The target is the coat protein from Fiersviridae.

Target sequence: MSQQADITLNTVVYSSGGTSNGVTVWWNRAAGFAAGFSKLWQTFTQPKTGTQLKLVYQIELPTVATVDTNQFAAGDLMRTSTVQVSAFLAEGSTAAERTDLYLRLKDLVATVAFQAAFKDLNPVYG

Starting binder, a nanobody, numbered sequentially along the chain: QVQLVESGGGLVQAGGSLRLSCAASGLTSSINLMGWFRQAPGKEREFVAAIFRGGKAFYADSVKGRFTISRDNSKNTQYLQMNSLKPEDTAVYYCAAFPGEYYYFSPELGYWGQGTQVTVSS

Predicted complex (target, then binder):
């Protein structure tokens, strides 16, 4: 188990927030007010009776209203977009197996196809 | 071309005051959210104050009661009145402007000035 350190994602620093009830949290507070704070969290769960380890990382990006409307005042939280990575890792898997799977995940998110689906909402089909 | 120009920085003794100004040019409409951030050597850029077009303002806890942000919507200009300055306020102060109807913190969102140095001597 490693000591928590700050994480920089796309030049945005997420500061260490500690671990409570099995959840390790980081915050980016650069938005200046709480409705705009971005959260990163991690869980790592060992099943009592199963054969899989579950690792989750999640990034939460809030969007705040800057004008008064019928539904929102300026400064209100409008929506939160979320990215979750969930990995189910066989308890008996080797480090080499898990490393290869990680490298495939890295390559997947870097593909033109994934980026078009994620950024432009333009998924691939057959 | 959108440009943000800061002015009003300088050297001041502890307990003194400075007034920063930031004018945005190259936009034809009012900017919905404007603000100030600061960065001391070896530290991350941190939020100082922000103000919505309607006048609602937010402040970092470290500056509440000492700093006042205001804006002139007709000129797309914001001001930061900094009173009771402390050596800990020494930093480069950056003007930021977010013209859209939505805000989230991102290096790709909004416009940023080049910064103005504020130095508070003991």
């Amino acid at each position: 188990m490693s000591q928590q350190a700050d994480i920089t994602l796309n030049t945005v620093v997420y500061s260490s927030g500690g671990t409570s009830n099995g959840v390790t949290v980081w915050w980016n507070r650069a938005a200046g007010f709480a409705a705009g704070f971005s959260k990163l969290w991690q869980t790592f769960t060992q099943p009592k009776t199963g054969t899989q380890l579950k690792l989750v990382y999640q990034i939460e990006l809030p969007t705040v209203a800057t004008v008064d409307t019928n539904q929102f005042a300026a400064g209100d939280l409008m929506r939160t977009s979320t990215v979750q990575v969930s990995a189910f890792l066989a308890e008996g898997s080797t480090a080499a197996e898990r490393t290869d799977l990680y490298l495939r995940l890295k390559d997947l998110v870097a593909t033109v196809a994934f980026q078009a689906a994620f950024k432009d909402l333009n998924p691939v089909y057959g | 071309q959108v440009q943000l120009v800061e002015s009003g920085g300088g050297l001041v003794q502890a307990g003194g005051s400075l007034r920063l100004s930031c004018a945005a040019s190259g936009l034809t409409s009012s900017i919905n959210l404007m603000g100030w951030f600061r960065q001391a050597p070896g530290k991350e850029r941190e939020f100082v104050a922000a103000i919505f077009r309607g006048g609602k303002a937010f402040y970092a806890d470290s500056v509440k009661g000492r700093f006042t942000i205001s804006r002139d919507n007709s000129k797309n200009t914001q001001y930061l009145q900094m009173n009771s300055l402390k050596p800990e306020d020494t930093a480069v102060y950056y003007c930021a402007a977010f013209p859209g109807e939505y805000y989230y913190f991102s290096p790709e969102l909004g416009y940023w000035g080049q910064g103005t140095q504020v130095t508070v001597s003991s």

All structures and binding outcomes here are predictions, with no experimental measurement behind them.

## Step 1

The edit is Y104→N, in the binder's CDR3, where the tyrosine rests against target L61. Predicted effect on affinity: strongly detrimental. The variant has no reliable pose, so the starting design remains the baseline. A short, polar amide is probably a poor substitute for a broad ring lying on a leucine.

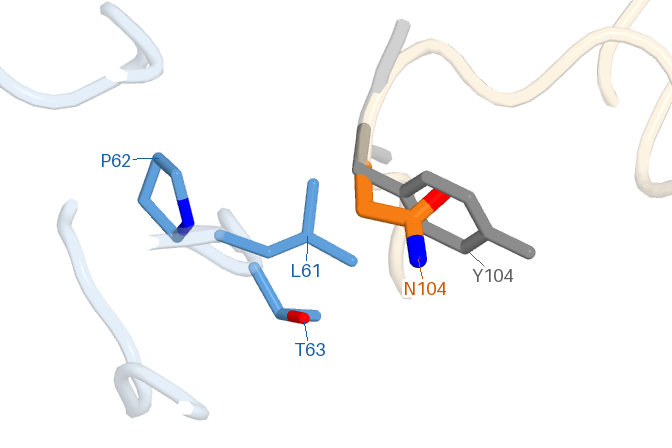
Y104→N near target L61, P62 and T63, with the old side chain in gray, the new one in orange and target residues in blue. The close-ups each come from a single predicted structure, whose polar contacts are dashed; only those that persist from model to model count as bonds in the text.

## Step 2

The binder takes N32→K, F52→D, F105→N and P107→I together. N32, in CDR1, touches target T66 and V67. F52, in CDR2, covers target F33, T66, A74 and G75. In CDR3, F105 meets target V12, A30 and A31, while P107 grazes target N10, T11 and V12.

This variant is predicted to bind far worse and cannot be placed with confidence. Putting polar groups where two phenyl rings met mostly nonpolar surface is a plausible cause, though no edit is isolated.

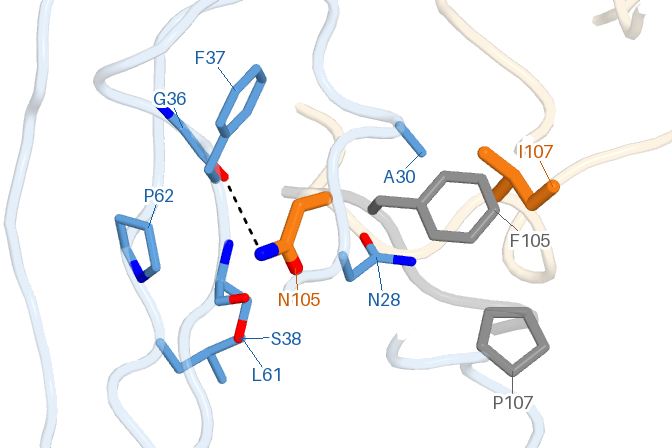
F105→N and P107→I, with target residues including N28, A30, F37 and L61.

## Step 3

Y103→H changes a CDR3 residue that lies against target A31 and F33, hydrogen bonds to the A31 backbone, and pairs its own backbone with that of target V64. Predicted verdict: a loss, so the baseline stands.

Histidine keeps only the backbone pairing. New contacts from binder F37, F47 and F105, to target A30, A31 and F33 respectively, do not make up for it. The smaller ring probably cannot both fill the site and reach the backbone as tyrosine does.

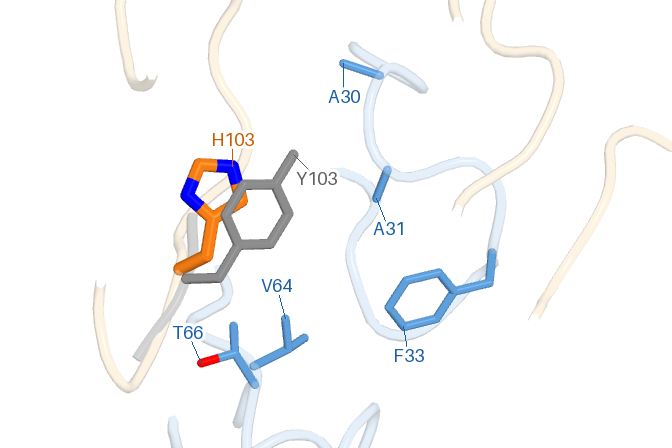
Y103→H beside target A30, A31, F33, V64 and T66.

## Step 4

The binder edits are N32→L, F52→V, G100→L and Y103→W. N32 and F52 both touch target T66, and the backbone of CDR3's G100 hydrogen bonds to it. Y103 bridges target A31, F33 and V64.

Note on this set: predicted binding drops sharply, with no dependable pose. Extra bulk at 100 and 103 may crowd CDR3 off the target, but the four effects cannot be separated.

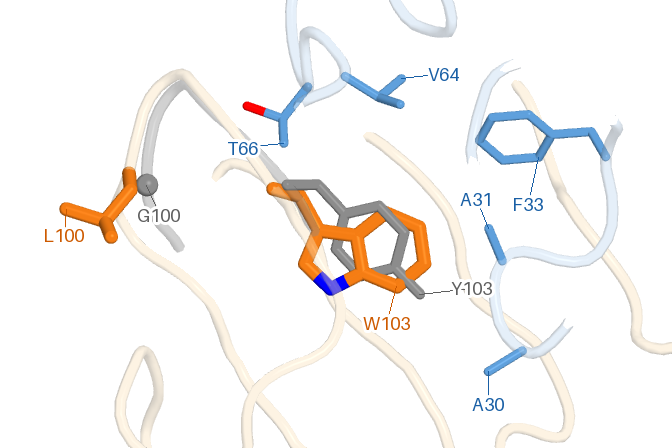
Y103→W and G100→L near target A31, F33, V64 and T66.

## Step 5

This step combines binder edits L33→I, A57→T, F58→K and F105→L. L33, in CDR1, leans on target T66. In CDR2, A57 has no steady contact and F58 meets target F33. F105 covers target V12, A30 and A31.

Expected effect on affinity: strongly detrimental. No convincing complex emerges. Losing two aromatic rings, one of them to a charge beside target F33, may be responsible.

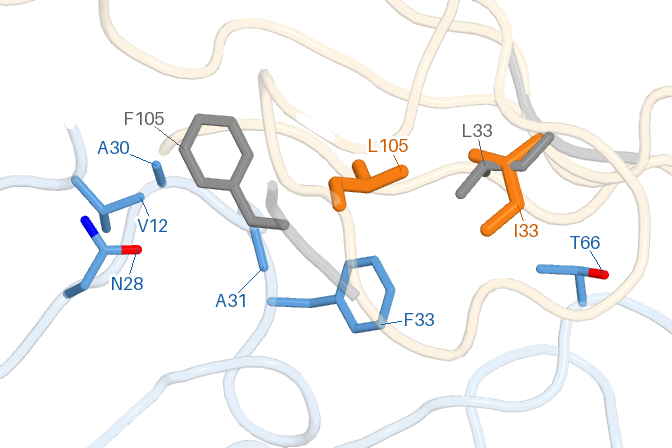
F105→L and L33→I overlaid on the baseline pose, near target V12, A30, A31, F33 and T66.

## Step 6

Y104→M returns to the binder tyrosine on target L61. The methionine variant is predicted to bind much worse, and its placement is uncertain. Since asparagine also loses here, hydrophobicity alone seems insufficient. The flat, rigid ring or its hydroxyl may matter, perhaps by supporting the shape of CDR3.

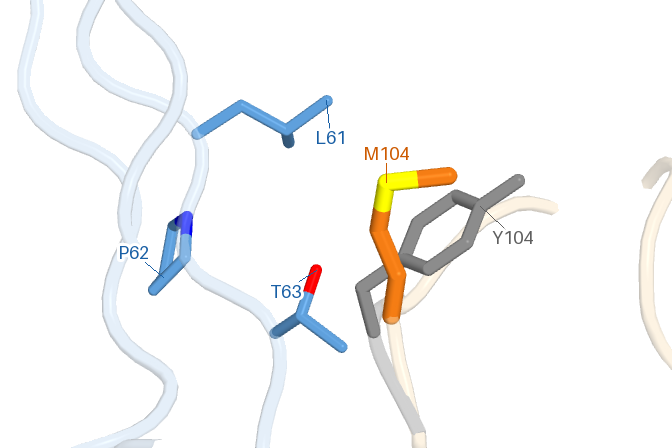
Y104→M beside target L61, P62 and T63.

## Step 7

The binder receives R53→N, K56→M, G100→A and Y104→F. In CDR2, R53 brushes target V67 and K56 hydrogen bonds to the backbone of target A74. G100 bonds to target T66, and Y104 sits on target L61.

Computed verdict: a large loss, without a trustworthy pose. Methionine cannot replace lysine's hydrogen bond, and alanine may strain the loop. With so much changing, this does not show whether Y104 needs its hydroxyl.

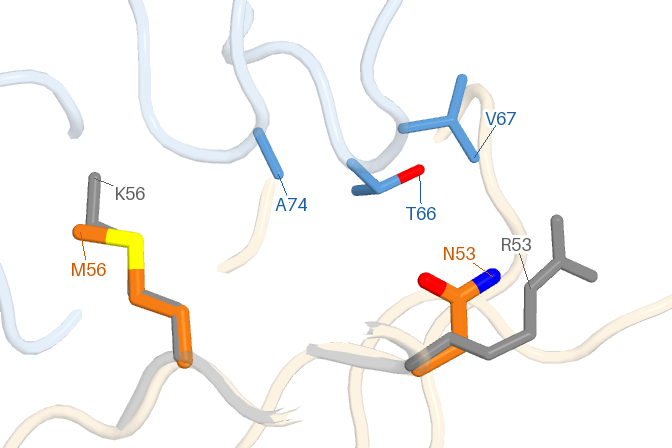
K56→M and R53→N overlaid on the baseline pose, near target T66, V67 and A74.

## Step 8

The binder edits are N32→S, F52→Y, F58→H and F105→L. N32 touches target T66 and V67, F52 and F58 share target F33, and F105 lies over target V12, A30 and A31.

Note on these edits: modelled binding falls steeply, and the docking is unresolved. More polar rings around target F33 could be the trouble. So could F105→L, which also appears in step 5 but is never tested alone.

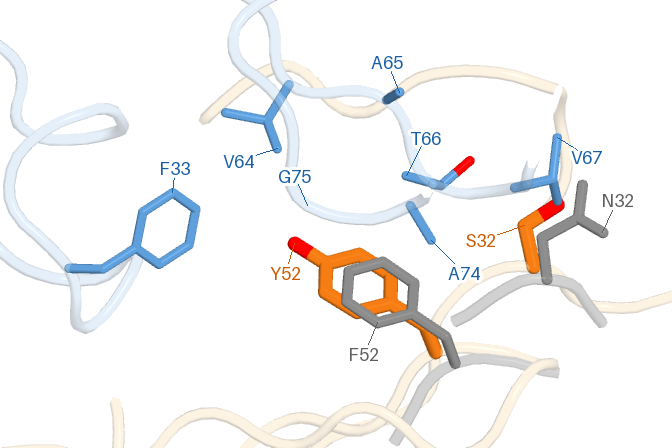
F52→Y and N32→S near target F33, T66, V67, A74 and G75.

## Step 9

L33→N replaces the binder leucine that leans on target T66. Effect on affinity: essentially none expected. The baseline is unchanged.

Asparagine only skims T66. Binder F47 and Y103 pick up packing with target A31 and V64, while binder N32, F52 and Y103 lose touch with target T66, G75 and F33, respectively. These shifts may roughly cancel, and in this design a polar side chain of similar size appears acceptable at 33.

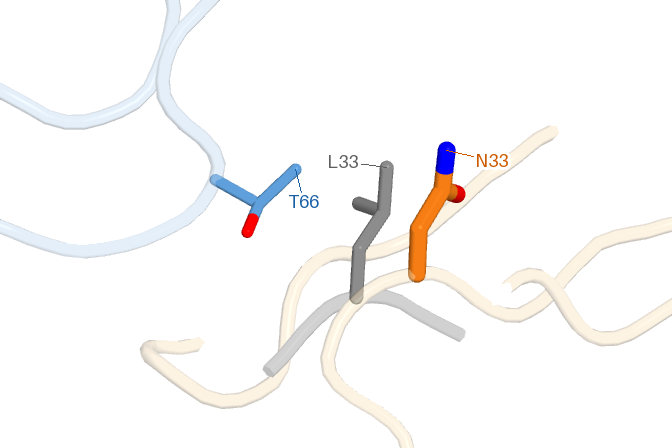
L33→N next to target T66.

## Step 10

E108→Q changes a CDR3 glutamate with no steady target contact. The glutamine variant is predicted to bind better and becomes the baseline.

Q108 hydrogen bonds to target T11, and binder Y103 adds packing against target V64. The amide keeps glutamate's reach, can donate a hydrogen bond, and is cheaper to strip of water. Either the new bond or the removal of charge could explain the gain.

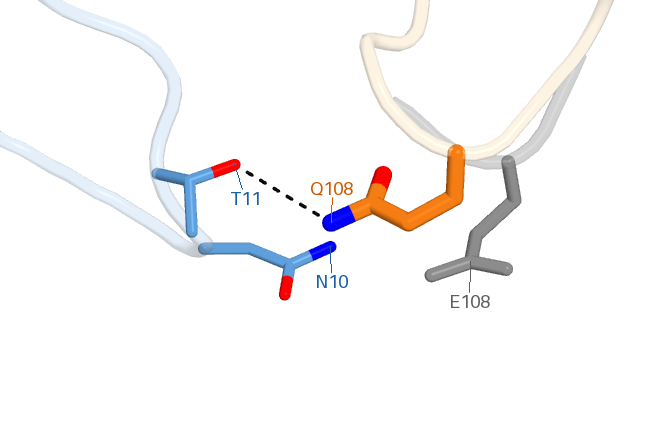
E108→Q beside target N10 and T11.

## Step 11

The binder takes F52→T, F58→P, P107→L and Q108→H. F52 spans target F33, T66, A74 and G75, and F58 also meets F33. P107 now rests on target V12, and Q108 bonds to target T11. Predicted verdict: a large gain. All four edits carry forward into the new baseline.

T52 keeps contact with target F33 and A74, and P58 fits against target G32 and F33. L107 only brushes target T11, and H108 has no steady partner. Binder L33 and K56 now reach target F33, while framework E44 reaches target T8. Binder Y103 loses its packing on target F33, F105 leaves target A31, and Y102 loses a backbone hydrogen bond to target T66.

Replacing two large rings with compact residues may let target F33 settle between CDR1 and CDR2, although no single edit can be credited. The bond to T11 is apparently dispensable in this combination.

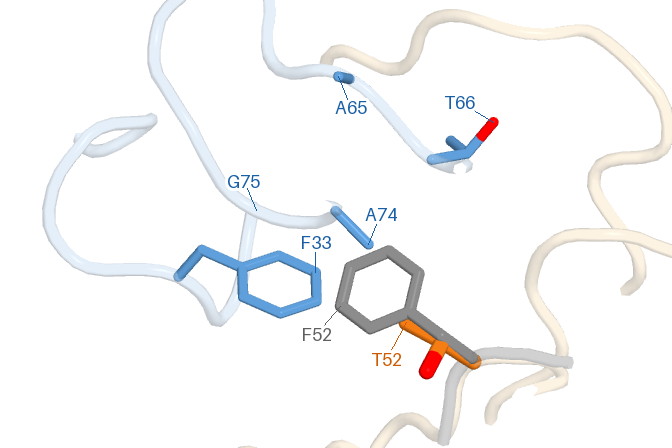
F52→T among target F33, A65, T66, A74 and G75.

## Step 12

The binder edits are N32→S, K56→T, Y102→A and F105→W. N32 touches target T66, and K56 lies along target F33 while bonding to the A74 backbone. CDR3's Y102 rests on target T63, and F105 on target V12 and A30.

Note on this group: predicted binding goes far down, leaving no credible pose. Shortening three side chains probably gives up contacts, and tryptophan may overfill its site. Their individual shares are unknown.

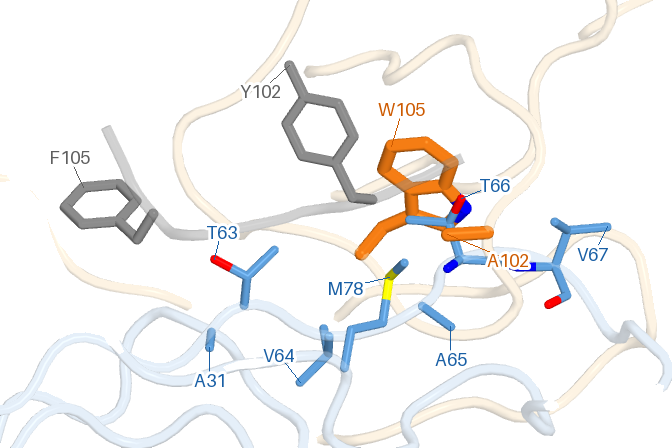
F105→W and Y102→A overlaid on the baseline pose, with target residues including A31, T63, V64 and M78.

## Step 13

G100→S adds a side chain where the binder's backbone hydrogen bonds to target T66. Predicted effect on affinity: severely detrimental. The variant finds no reliable placement.

Serine has the same backbone groups, so the likely problem is lack of room or a loop conformation that needs glycine. The losing sets containing leucine and alanine here fit that reading.

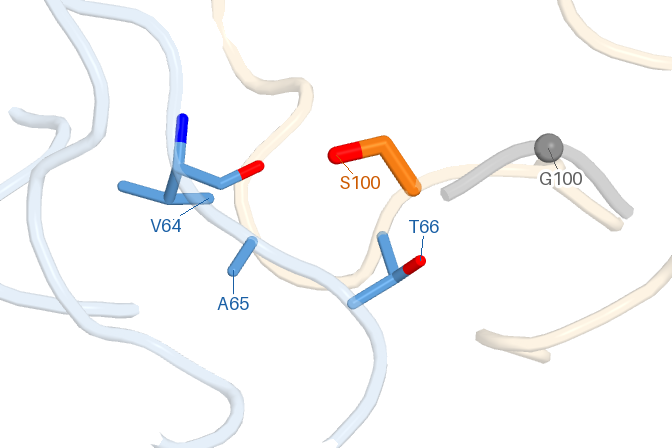
G100→S overlaid on the baseline pose, beside target V64, A65 and T66.

## Step 14

This step combines binder edits L33→I, Y103→R, Y104→N and F105→Y. L33 contacts target F33 and T66. Y103 lies on target A31 and V64 and bonds to the backbones of A30 and V64. Y104 covers target L61, and F105 meets target V12 and A30.

The variant is expected to bind far worse, with no settled pose. Y104→N was already damaging alone and may be enough to explain this, so little is learned about the others.

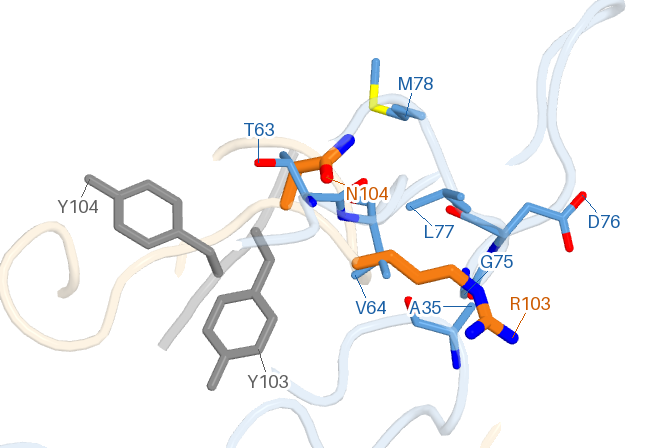
Y103→R and Y104→N overlaid on the baseline pose, with target residues including T63, V64, D76 and M78.

## Step 15

L33→A shortens the binder leucine that touches target F33 and T66. Computed verdict: a heavy loss, with the complex no longer confidently modelled.

Asparagine was tolerated here in step 9, but it is larger than alanine, and that baseline still had F52 and F58. The position may need volume more than hydrophobicity, or it may matter more now that it contacts target F33.

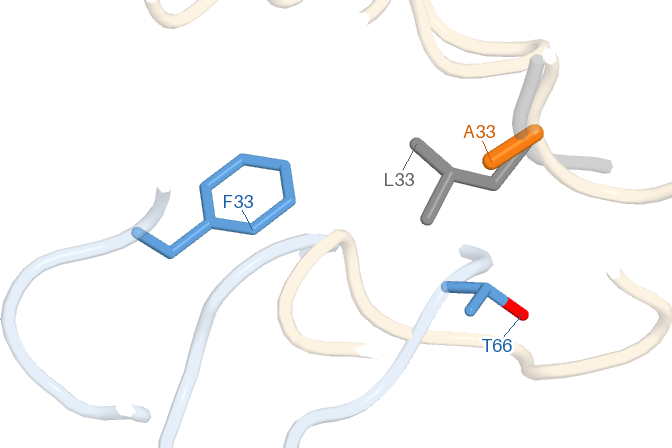
L33→A overlaid on the baseline pose, beside target F33 and T66.

## Step 16

The binder receives L33→K, P58→T, Y102→F and Y103→E. L33 and P58 both contact target F33, Y102 rests on target T63, and Y103 links target A30, A31 and V64.

Note on this combination: predicted binding declines sharply, and no firm pose is found. Charges at 33 and 103 would face largely nonpolar surface, a likely cost, though neither is tested separately.

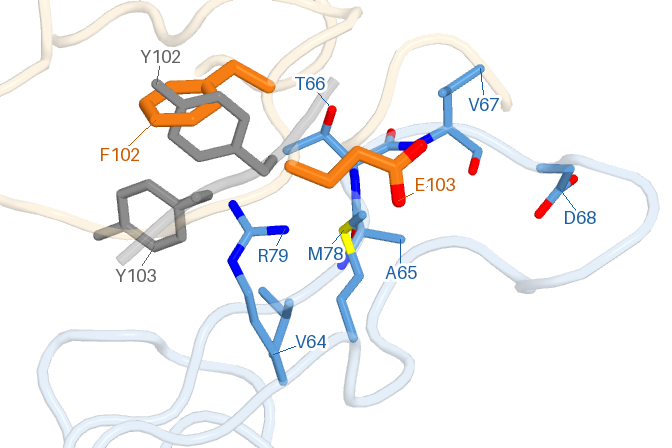
Y103→E and Y102→F overlaid on the baseline pose, with target residues including V64, T66, V67 and R79.

## The best design

The step 11 design is the best overall. It differs from the start by F52→T, F58→P, P107→L and E108→H, has a confidently modelled interface, and is predicted to bind far better.

Final sequence: QVQLVESGGGLVQAGGSLRLSCAASGLTSSINLMGWFRQAPGKEREFVAAITRGGKAPYADSVKGRFTISRDNSKNTQYLQMNSLKPEDTAVYYCAAFPGEYYYFSLHLGYWGQGTQVTVSS

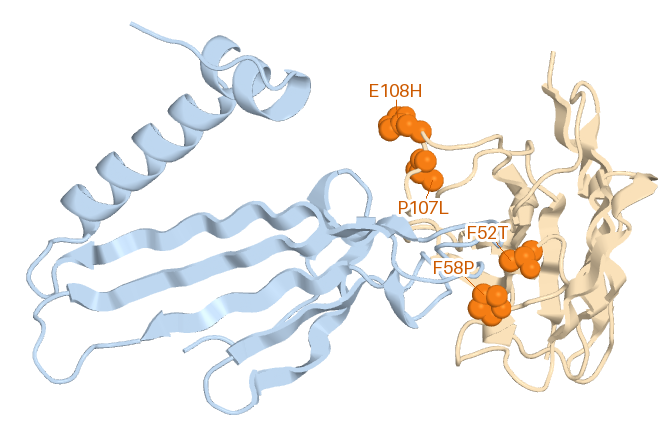
The whole final complex, with the target in pale blue, the binder in pale orange and side chains that differ from the start as orange spheres.

## What this target wants

The predictions favor a CDR3 that runs along target T63 to V67, with backbone hydrogen bonds from binder G100 and E101 to T66 and from Y103 to V64. Single edits support keeping glycine at 100, tyrosine at 103 against target A30, A31 and V64, and tyrosine at 104 on target L61. Binder Y102 on target T63 and F105 on target V12 and A30 complete this aromatic stretch, though they are changed only in groups.

Around target F33, the favored arrangement is leucine at binder position 33, compact T52 and P58, and K56 reaching the backbone of target A74. The evidence for 52 and 58 comes from a combined edit that also changes 107 and 108. Binder N32 touches target T66, and framework E44 and F47 extend the interface to target T8, T11, V13, A30 and G32. At binder position 108, a neutral polar residue appears preferable to glutamate.

The predictions argue against adding a side chain at binder position 100, replacing the tyrosines at 103 and 104, or trimming 33 to alanine. More tentatively, they disfavor new charges facing the nonpolar surface around target A31 and F33.